# A nanobody against a bacterial cupin domain-containing protein

Target sequence: MADETIFDIAELAATLPATSETMLRDLRLVDREAASCRIFRTYRPVPLHFHVSCDEYLYVLQGRAMFQIGDAEPREVGPGMLIYFPKRTVHGMPALLEEPFVVLAIDTPRRPIDDVTFVDPADGDAKTFIATNALERIYG

Starting nanobody (VHH): EVQLVESGGGLVQAGGSLRLSCAASGSLSRIFFMGWYRQAPGKQRVVVASIKNDGTAYYSNSVKGRFTISRDNAKNTVYLQMNSLKPEDTAVYYCWLWDLSRGSYWGQGTQVTVSS

Co-folded model of the target and the binder:
């Protein structure tokens, strides 16, 4: 499949299902050594966790959620806000305030599929955290 | 060890009221949110209401105007006043909290059954 270079974010985000067994589902729009670019939807609160491989840039496209970085008090985030944190930064989403909560995410360098570590290992693992949906082409 | 203990569930006629309470105890640093989720048979667990430590409350659309959440920070206790109950409110109700250092904790659930 040839790489796309221009994406209709709104159309692609709408392909993410209404429910999920995992906390998140994403579409990987670009997945190269230098960065992964993803759209994700959050389906339930996300416990405190971190990623060891990548910095994360999160641009909120739709919805509202409470978002915690480090041990700071959670803040409300919504469309047009950009969230950044370097690798190994603990973060989480204690509450979804308006659904669907949909985010454009860029990881630098790319994030391996299994790169998640929960502060409390009983809260989950890579299998319960995120599933990647196939990138569906509108015409194919 | 952290424990969340729910009380106040039960069987009630449609149009009636119940008051749920949940007390948190144990090794917690800073409880930011407390709240209630519910799970009807065959459905996913969904938020009913949550309340921040400053008293700001959030409600699902299905319960707005009928349910009131409140909390007593000194007692680490959250309450849910449920009025004008409907059969579709029948579910197991779970107490929930978010601690700034440890994240989520859940209660074991209390059954609420609303009969016609």
């Amino acid at each position: 499949m040839a790489d796309e270079t221009i994406f209709d974010i709104a159309e692609l985000a709408a392909t993410l299902p209404a429910t999920s067994e995992t906390m998140l589902r994403d579409l990987r729009l670009v997945d190269r050594e230098a960065a992964s670019c993803r759209i994700f939807r959050t389906y339930r609160p996300v416990p405190l966790h971190f990623h060891v491989s990548c910095d994360e840039y999160l641009y909120v496209l739709q919805g509202r959620a409470m978002f915690q970085i480090g041990d700071a008090e959670p803040r409300e985030v919504g469309p047009g806000m950009l969230i950044y944190f370097p690798k190994r930064t603990v973060h989480g989403m204690p509450a979804l305030l308006e659904e669907p909560f949909v985010v454009l995410a860029i990881d630098t360098p790319r994030r391996p599929i299994d790169d998640v570590t929960f502060v409390d290992p009983a809260d989950g693992d890579a299998k319960t955290f995120i599933a990647t949906n196939a990138l569906e082409r509108i015409y194919g | 060890e952290v424990q969340l203990v729910e009380s106040g569930g039960g069987l009630v006629q449609a149009g009636g009221s119940l008051r749920l309470s949940c007390a948190a105890s144990g090794s917690l640093s800073r409880i930011f949110f407390m709240g209630w989720y519910r799970q009807a048979p065959g459905k996913q667990r969904v938020v009913v209401a949550s309340i921040k430590n400053d008293g700001t409350a959030y409600y699902s659309n299905s319960v707005k105007g009928r349910f009131t959440i409140s909390r007593d920070n000194a007692k680490n206790t959250v309450y849910l006043q449920m009025n004008s109950l409907k059969p579709e409110d029948t579910a197991v109700y779970y107490c929930w909290l978010w601690d700034l250092s440890r994240g989520s904790y859940w209660g074991q659930g209390t059954q609420v059954t609303v009969s016609s």

The site on this cupin domain combines strand residues, including M66 and Q68, with loops bearing V46 to L48, E73, P74 and G92 to L97. The binder meets it through all three CDR loops and its framework. Numbering runs sequentially along each chain, not by an antibody scheme.

Every structure and change in binding here is a prediction, not a measurement. Each round mutates the template, the best binder so far.

## The binder's loops beside the target's P74 and P94

Is binding impaired by F33L? Not at all; it is predicted to improve. In CDR1, F33 rests on the target's M66, P94 and A95, and leucine keeps the first two. The binder's K52 and Y58 now also reach M66, and Y58 hydrogen-bonds to the target's E76. The smaller side chain may let CDR2 settle closer. F33L enters the template.

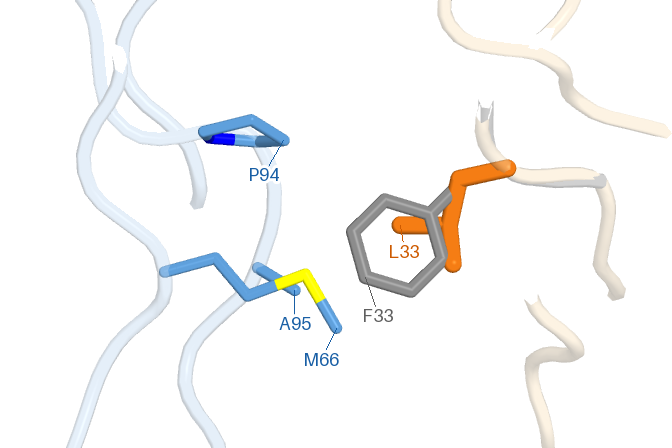
F33L beside the target's M66, P94 and A95, with the old side chain gray, the new one orange and target residues blue. Here and below, any dashes link polar atoms that lie close in one sampled model; the text counts only contacts that most of the models share.

Is F32I positive, negative or null for predicted affinity? Negative, most likely. CDR1's F32 lies against the target's E73 and P74, whereas isoleucine only grazes the target's L97 in a shifted pose. A flat ring probably covers that loop better than a branched chain.

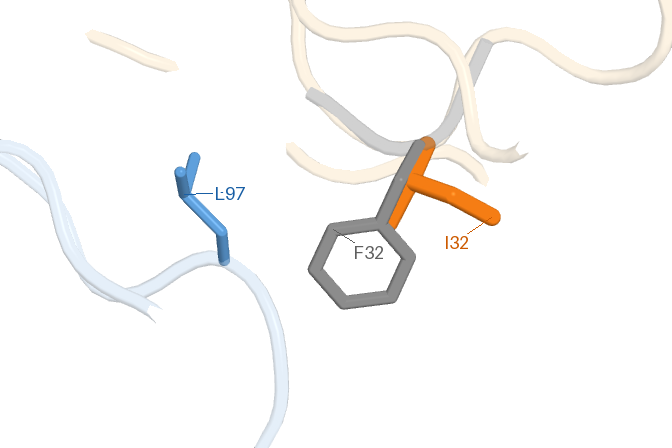
F32I and the target's L97, with the old binder laid onto the new pose.

Could L100F give the binder a tighter hold? No, a far looser one is predicted. CDR3's L100 touches the target's E73 and P74, and its backbone hydrogen-bonds to the target's Q68. The variant has no reliable pose, so contacts cannot explain the loss.

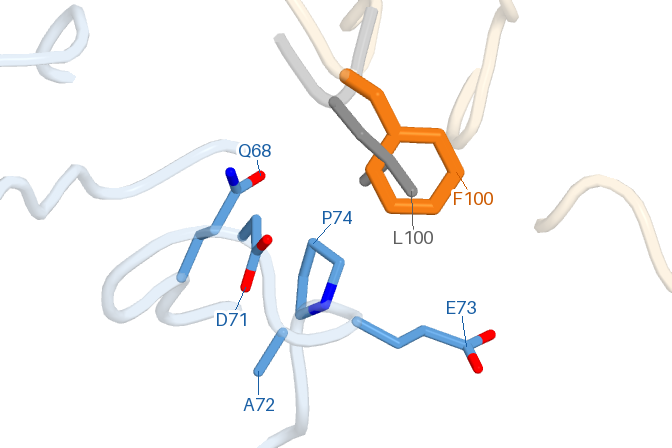
L100F near the target's Q68, E73 and P74.

How does binding shift, if at all, with F32L/K52R? It shifts sharply downward in the model. These mutations replace the ring on the target's E73 and P74 and the CDR2 lysine against its M66. No trustworthy pose emerges, and neither mutation can be blamed alone.

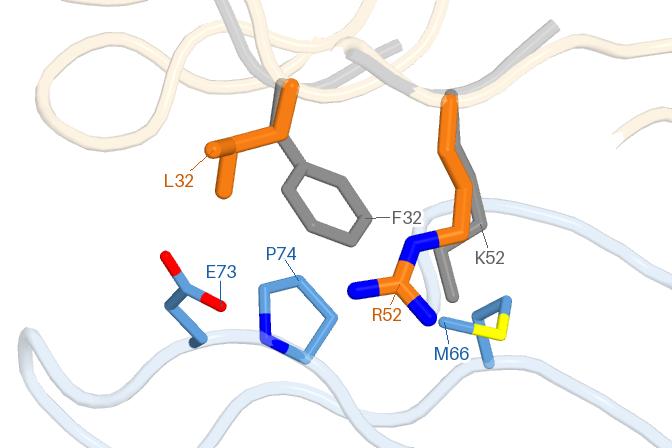
F32L/K52R near the target's M66, E73 and P74.

Which is predicted to bind more tightly, W96Y/L100I or the template? The variant, by a wide margin. In CDR3, W96 only leans on the target's P94; tyrosine hydrogen-bonds to that residue's backbone and touches the target's P45. Isoleucine keeps leucine's contacts and adds the target's D71. A new polar anchor and a closer fit may both contribute, and the pair joins F33L in the template.

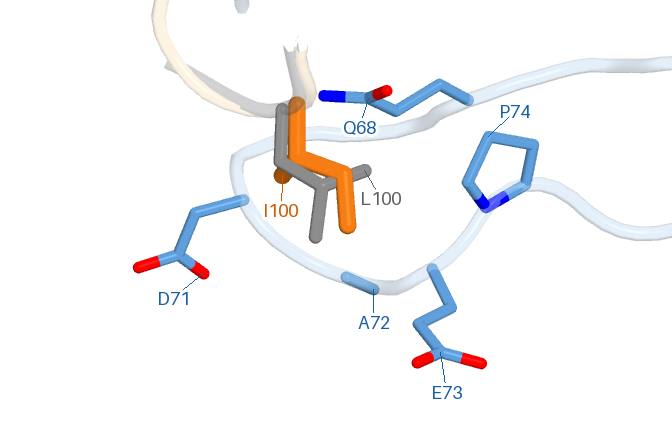
L100I beside the target's Q68, D71, E73 and P74.

## The binder's loops around the target's M66 and E76

Does L33Y/S101T impair binding? Yes, severely, by prediction. Tyrosine adds the target's A95 to leucine's contacts, while CDR3 position 101 merely brushes the target's L48 either way. The binder's Y58 loses the target's M66 and E76. A ring at 33 may again keep CDR2 away, though S101T could contribute.

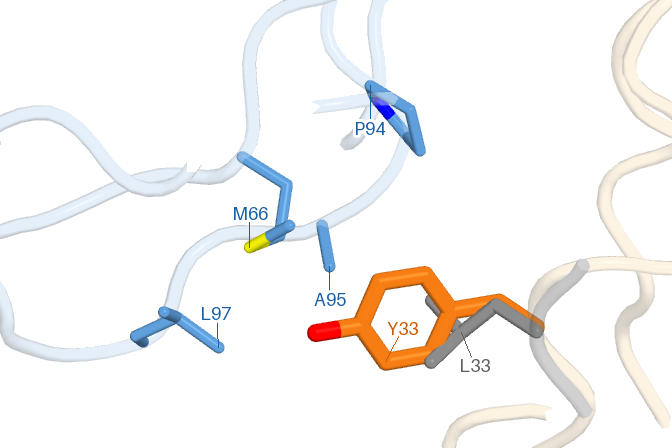
L33Y beside the target's M66, P94 and A95.

How does Y58F/G103Q rate for predicted affinity? Strongly negative. Y58 spans the target's M66, E76 and L97; phenylalanine ends up on the target's P45 as the pose moves. In CDR3, G103 skims the target's L48, and glutamine finds no lasting partner. Either the missing hydroxyl or the loss of glycine's flexibility might start the displacement.

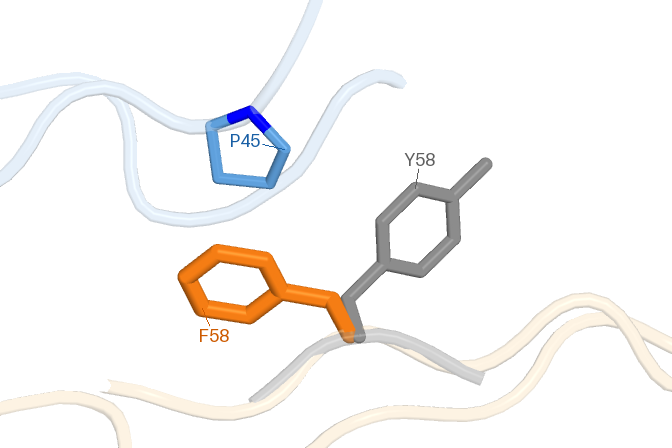
Y58F and the target's P45, with the old binder laid onto the new pose.

Could F32Q tighten the hold? No, the modelled hold is much looser. Glutamine hydrogen-bonds to the target's E73 and still touches P74, but the binder's L33 and Y58 leave the target's M66. The new bond apparently cannot replace the ring's broad packing.

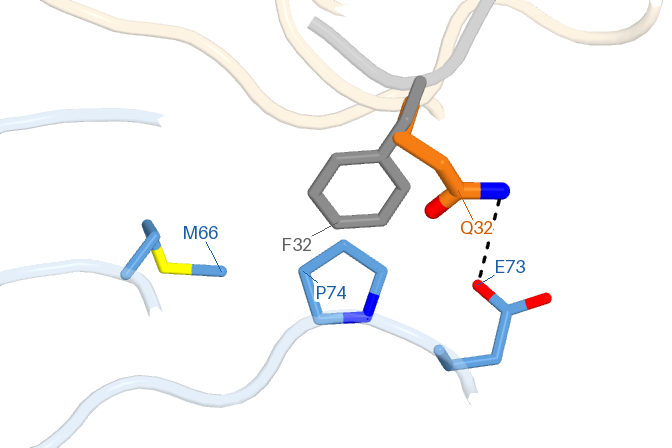
F32Q beside the target's M66, E73 and P74.

Does binding shift with F32Y? Not appreciably, in the prediction. Tyrosine covers the target's E73 and P74 just as phenylalanine does, suggesting that the ring matters and the hydroxyl adds little. The template keeps F32.

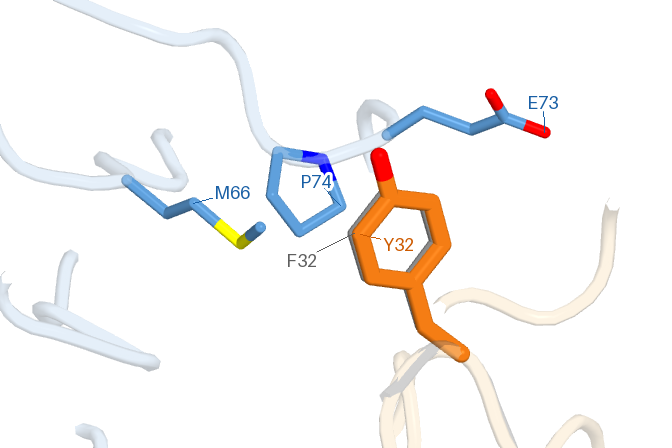
F32Y beside the target's M66, E73 and P74.

Between R30F/Y96L and the template, which binds more tightly? The template is predicted to, by far. CDR1 position 30 only skirts the target's acidic loop around E73, before and after. Leucine at 96 keeps the target's P45 but has no hydroxyl to bond to the backbone of P94. That loss is a plausible cause, though R30F is not tested separately.

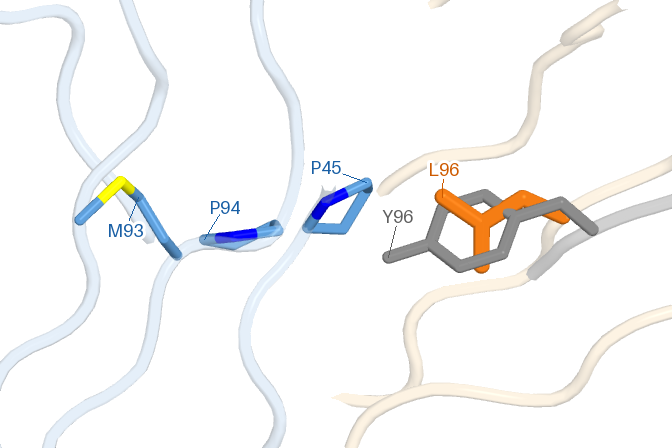
Y96L beside the target's P45, M93 and P94.

Is binding impaired by Y58K? Yes, greatly, in the model. Lysine forms a salt bridge with the target's E76 but gives up tyrosine's packing on M66 and L97, and the pose changes. The charge pair seems a poor exchange for nonpolar contact.

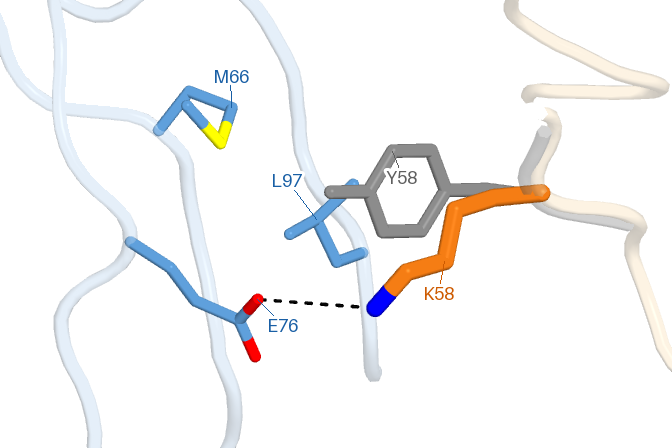
Y58K beside the target's M66, E76 and L97.

## CDR3 and the surface around the target's Q68

Is F32I/W98V positive, negative or null? Most likely very negative for predicted affinity. CDR3's W98 lies across the target's V46 to L48 and G92 to P94 and hydrogen-bonds to its Q68. Valine retains only P94, and the binder repositions. I32 does reach the target's E73 and P74 here, so the missing indole is a likely cause, although F32I also fares worse alone.

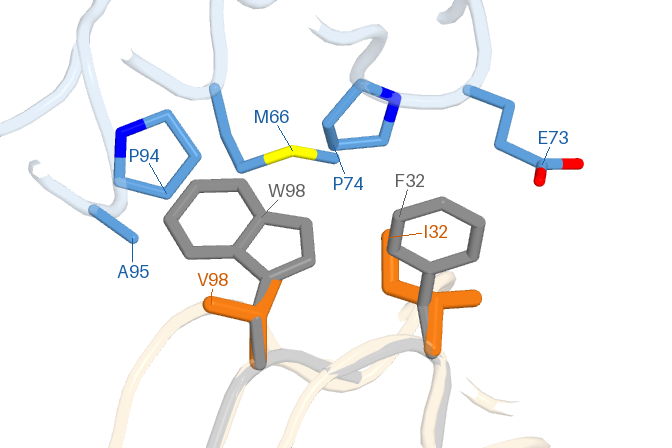
F32I/W98V near the target's E73, P74 and P94, with the old binder laid onto the new pose.

Might Y96T/I100L give a tighter hold? No, a much weaker one is expected. Threonine, probably too short to reach the backbone of the target's P94, makes no stable contact. Leucine keeps the backbone bond to the target's Q68 and touches P74, but loses D71 and E73. Both positions give up contacts, so their shares are unknown.

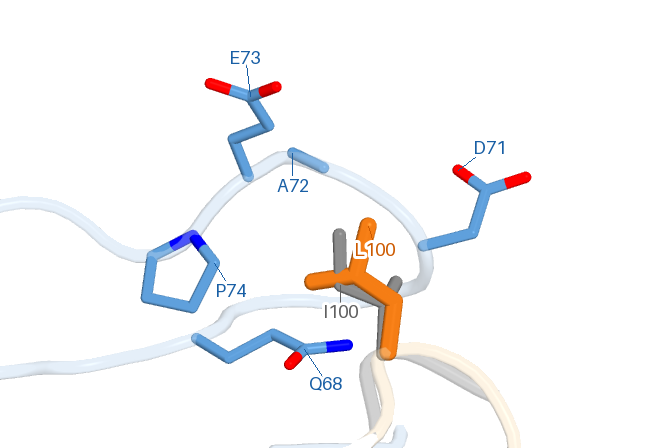
I100L beside the target's Q68, D71, E73 and P74.

Which way does binding move with L33F/W98F? Steeply downward, as computed. In an altered pose, F33 trades the target's M66 and P94 for A95, while F98 touches only the target's P74 and P94. Phenylalanine lacks tryptophan's breadth and its NH donor for the target's Q68, but undoing F33L may cost something too.

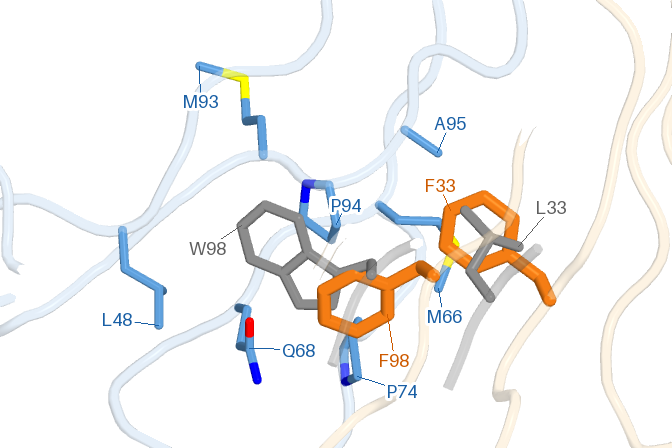
L33F/W98F near the target's M66, Q68, P74, P94 and A95.

Which holds the target better, F32Y/W98Y or the template? The template, with a large predicted lead. Y98 preserves a hydrogen bond to the target's Q68 but packs against P94 alone. The binder shifts, taking Y32 from the target's E73 and P74 to M66. Since F32Y alone is neutral, W98Y is the likelier cause, suggesting that tryptophan's breadth matters beyond its hydrogen bond.

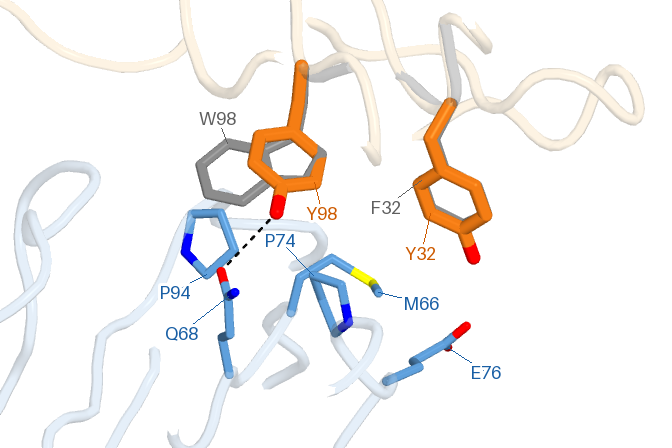
F32Y/W98Y near the target's M66, Q68 and P94, with the old binder laid onto the new pose.

## Binder positions 58 and 100

Does Y58L impair binding? No, predicted binding is roughly preserved. Leucine keeps the target's L97 but loses M66 and E76. The binder's L33 and K52 also leave M66, while its F32 moves onto it. The E76 hydrogen bond thus looks dispensable, and nonpolar contact with L97 may suffice. The template keeps Y58.

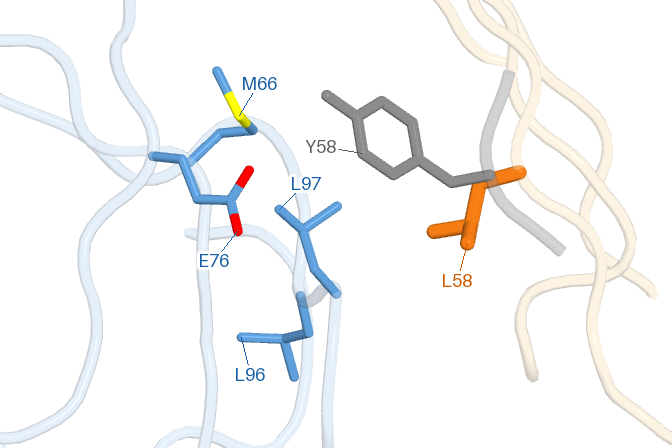
Y58L beside the target's M66, E76 and L97.

How should I100P be rated for predicted affinity? Heavily negative. The backbone bond to the target's Q68 survives, as does contact with P74, but D71 and E73 are lost. Proline's short, rigid ring probably covers too little of this loop and may constrain CDR3.

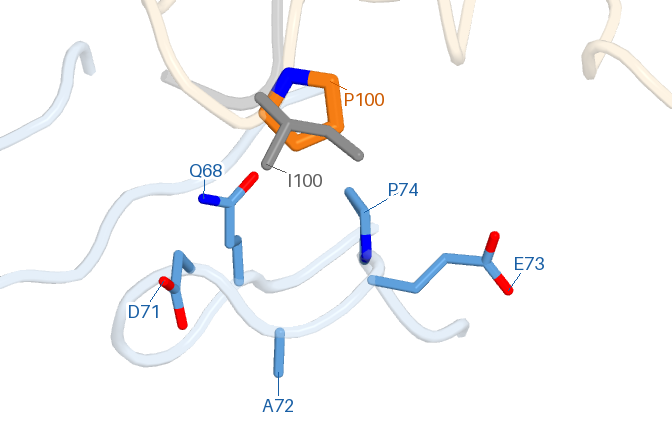
I100P beside the target's Q68, D71, E73 and P74.

Could Y58H/I100F strengthen the hold? No, the predicted hold is far looser. Histidine touches the target's L97 and bonds to its backbone, but leaves M66 and E76. Phenylalanine keeps isoleucine's contacts except the target's D71. These changes do not fully explain the drop; the earlier L100F result casts suspicion on a ring at 100 without clearing Y58H.

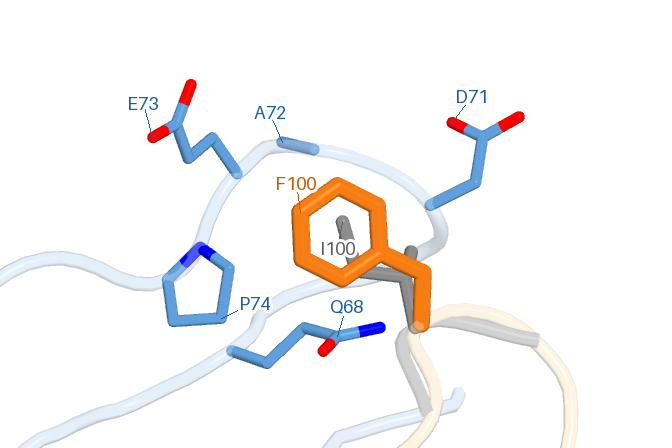
I100F beside the target's Q68, D71, E73 and P74.

## The whole interface

The best design is F33L/W96Y/L100I, which has a confidently modelled interface and is predicted to bind far better than the starting nanobody.

Its sequence: EVQLVESGGGLVQAGGSLRLSCAASGSLSRIFLMGWYRQAPGKQRVVVASIKNDGTAYYSNSVKGRFTISRDNAKNTVYLQMNSLKPEDTAVYYCYLWDISRGSYWGQGTQVTVSS

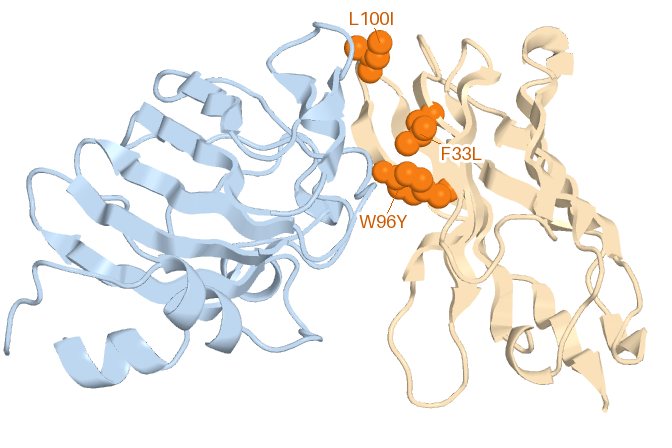
The final complex, target pale blue and binder pale orange, with side chains that differ from the start as orange spheres.

The predictions favor a binder centered on W98, whose broad indole bridges two target loops and bonds to the target's Q68. Beside it they favor the pairing of Y96, bonded to the backbone of the target's P94, with I100 along the target's D71, E73 and P74.

In CDR1, they favor phenylalanine or tyrosine at 32 and leucine over a ring at 33. At 58, tyrosine or leucine serves against the target's L97. The template's L33, K52 and Y58 gather around the target's M66, an arrangement disrupted in many weaker variants, though Y58L loses it without evident cost.

The predictions argue against smaller side chains at 98, phenylalanine or proline at 100, and giving up nonpolar packing for a hydrogen bond or salt bridge to the target's E73 or E76.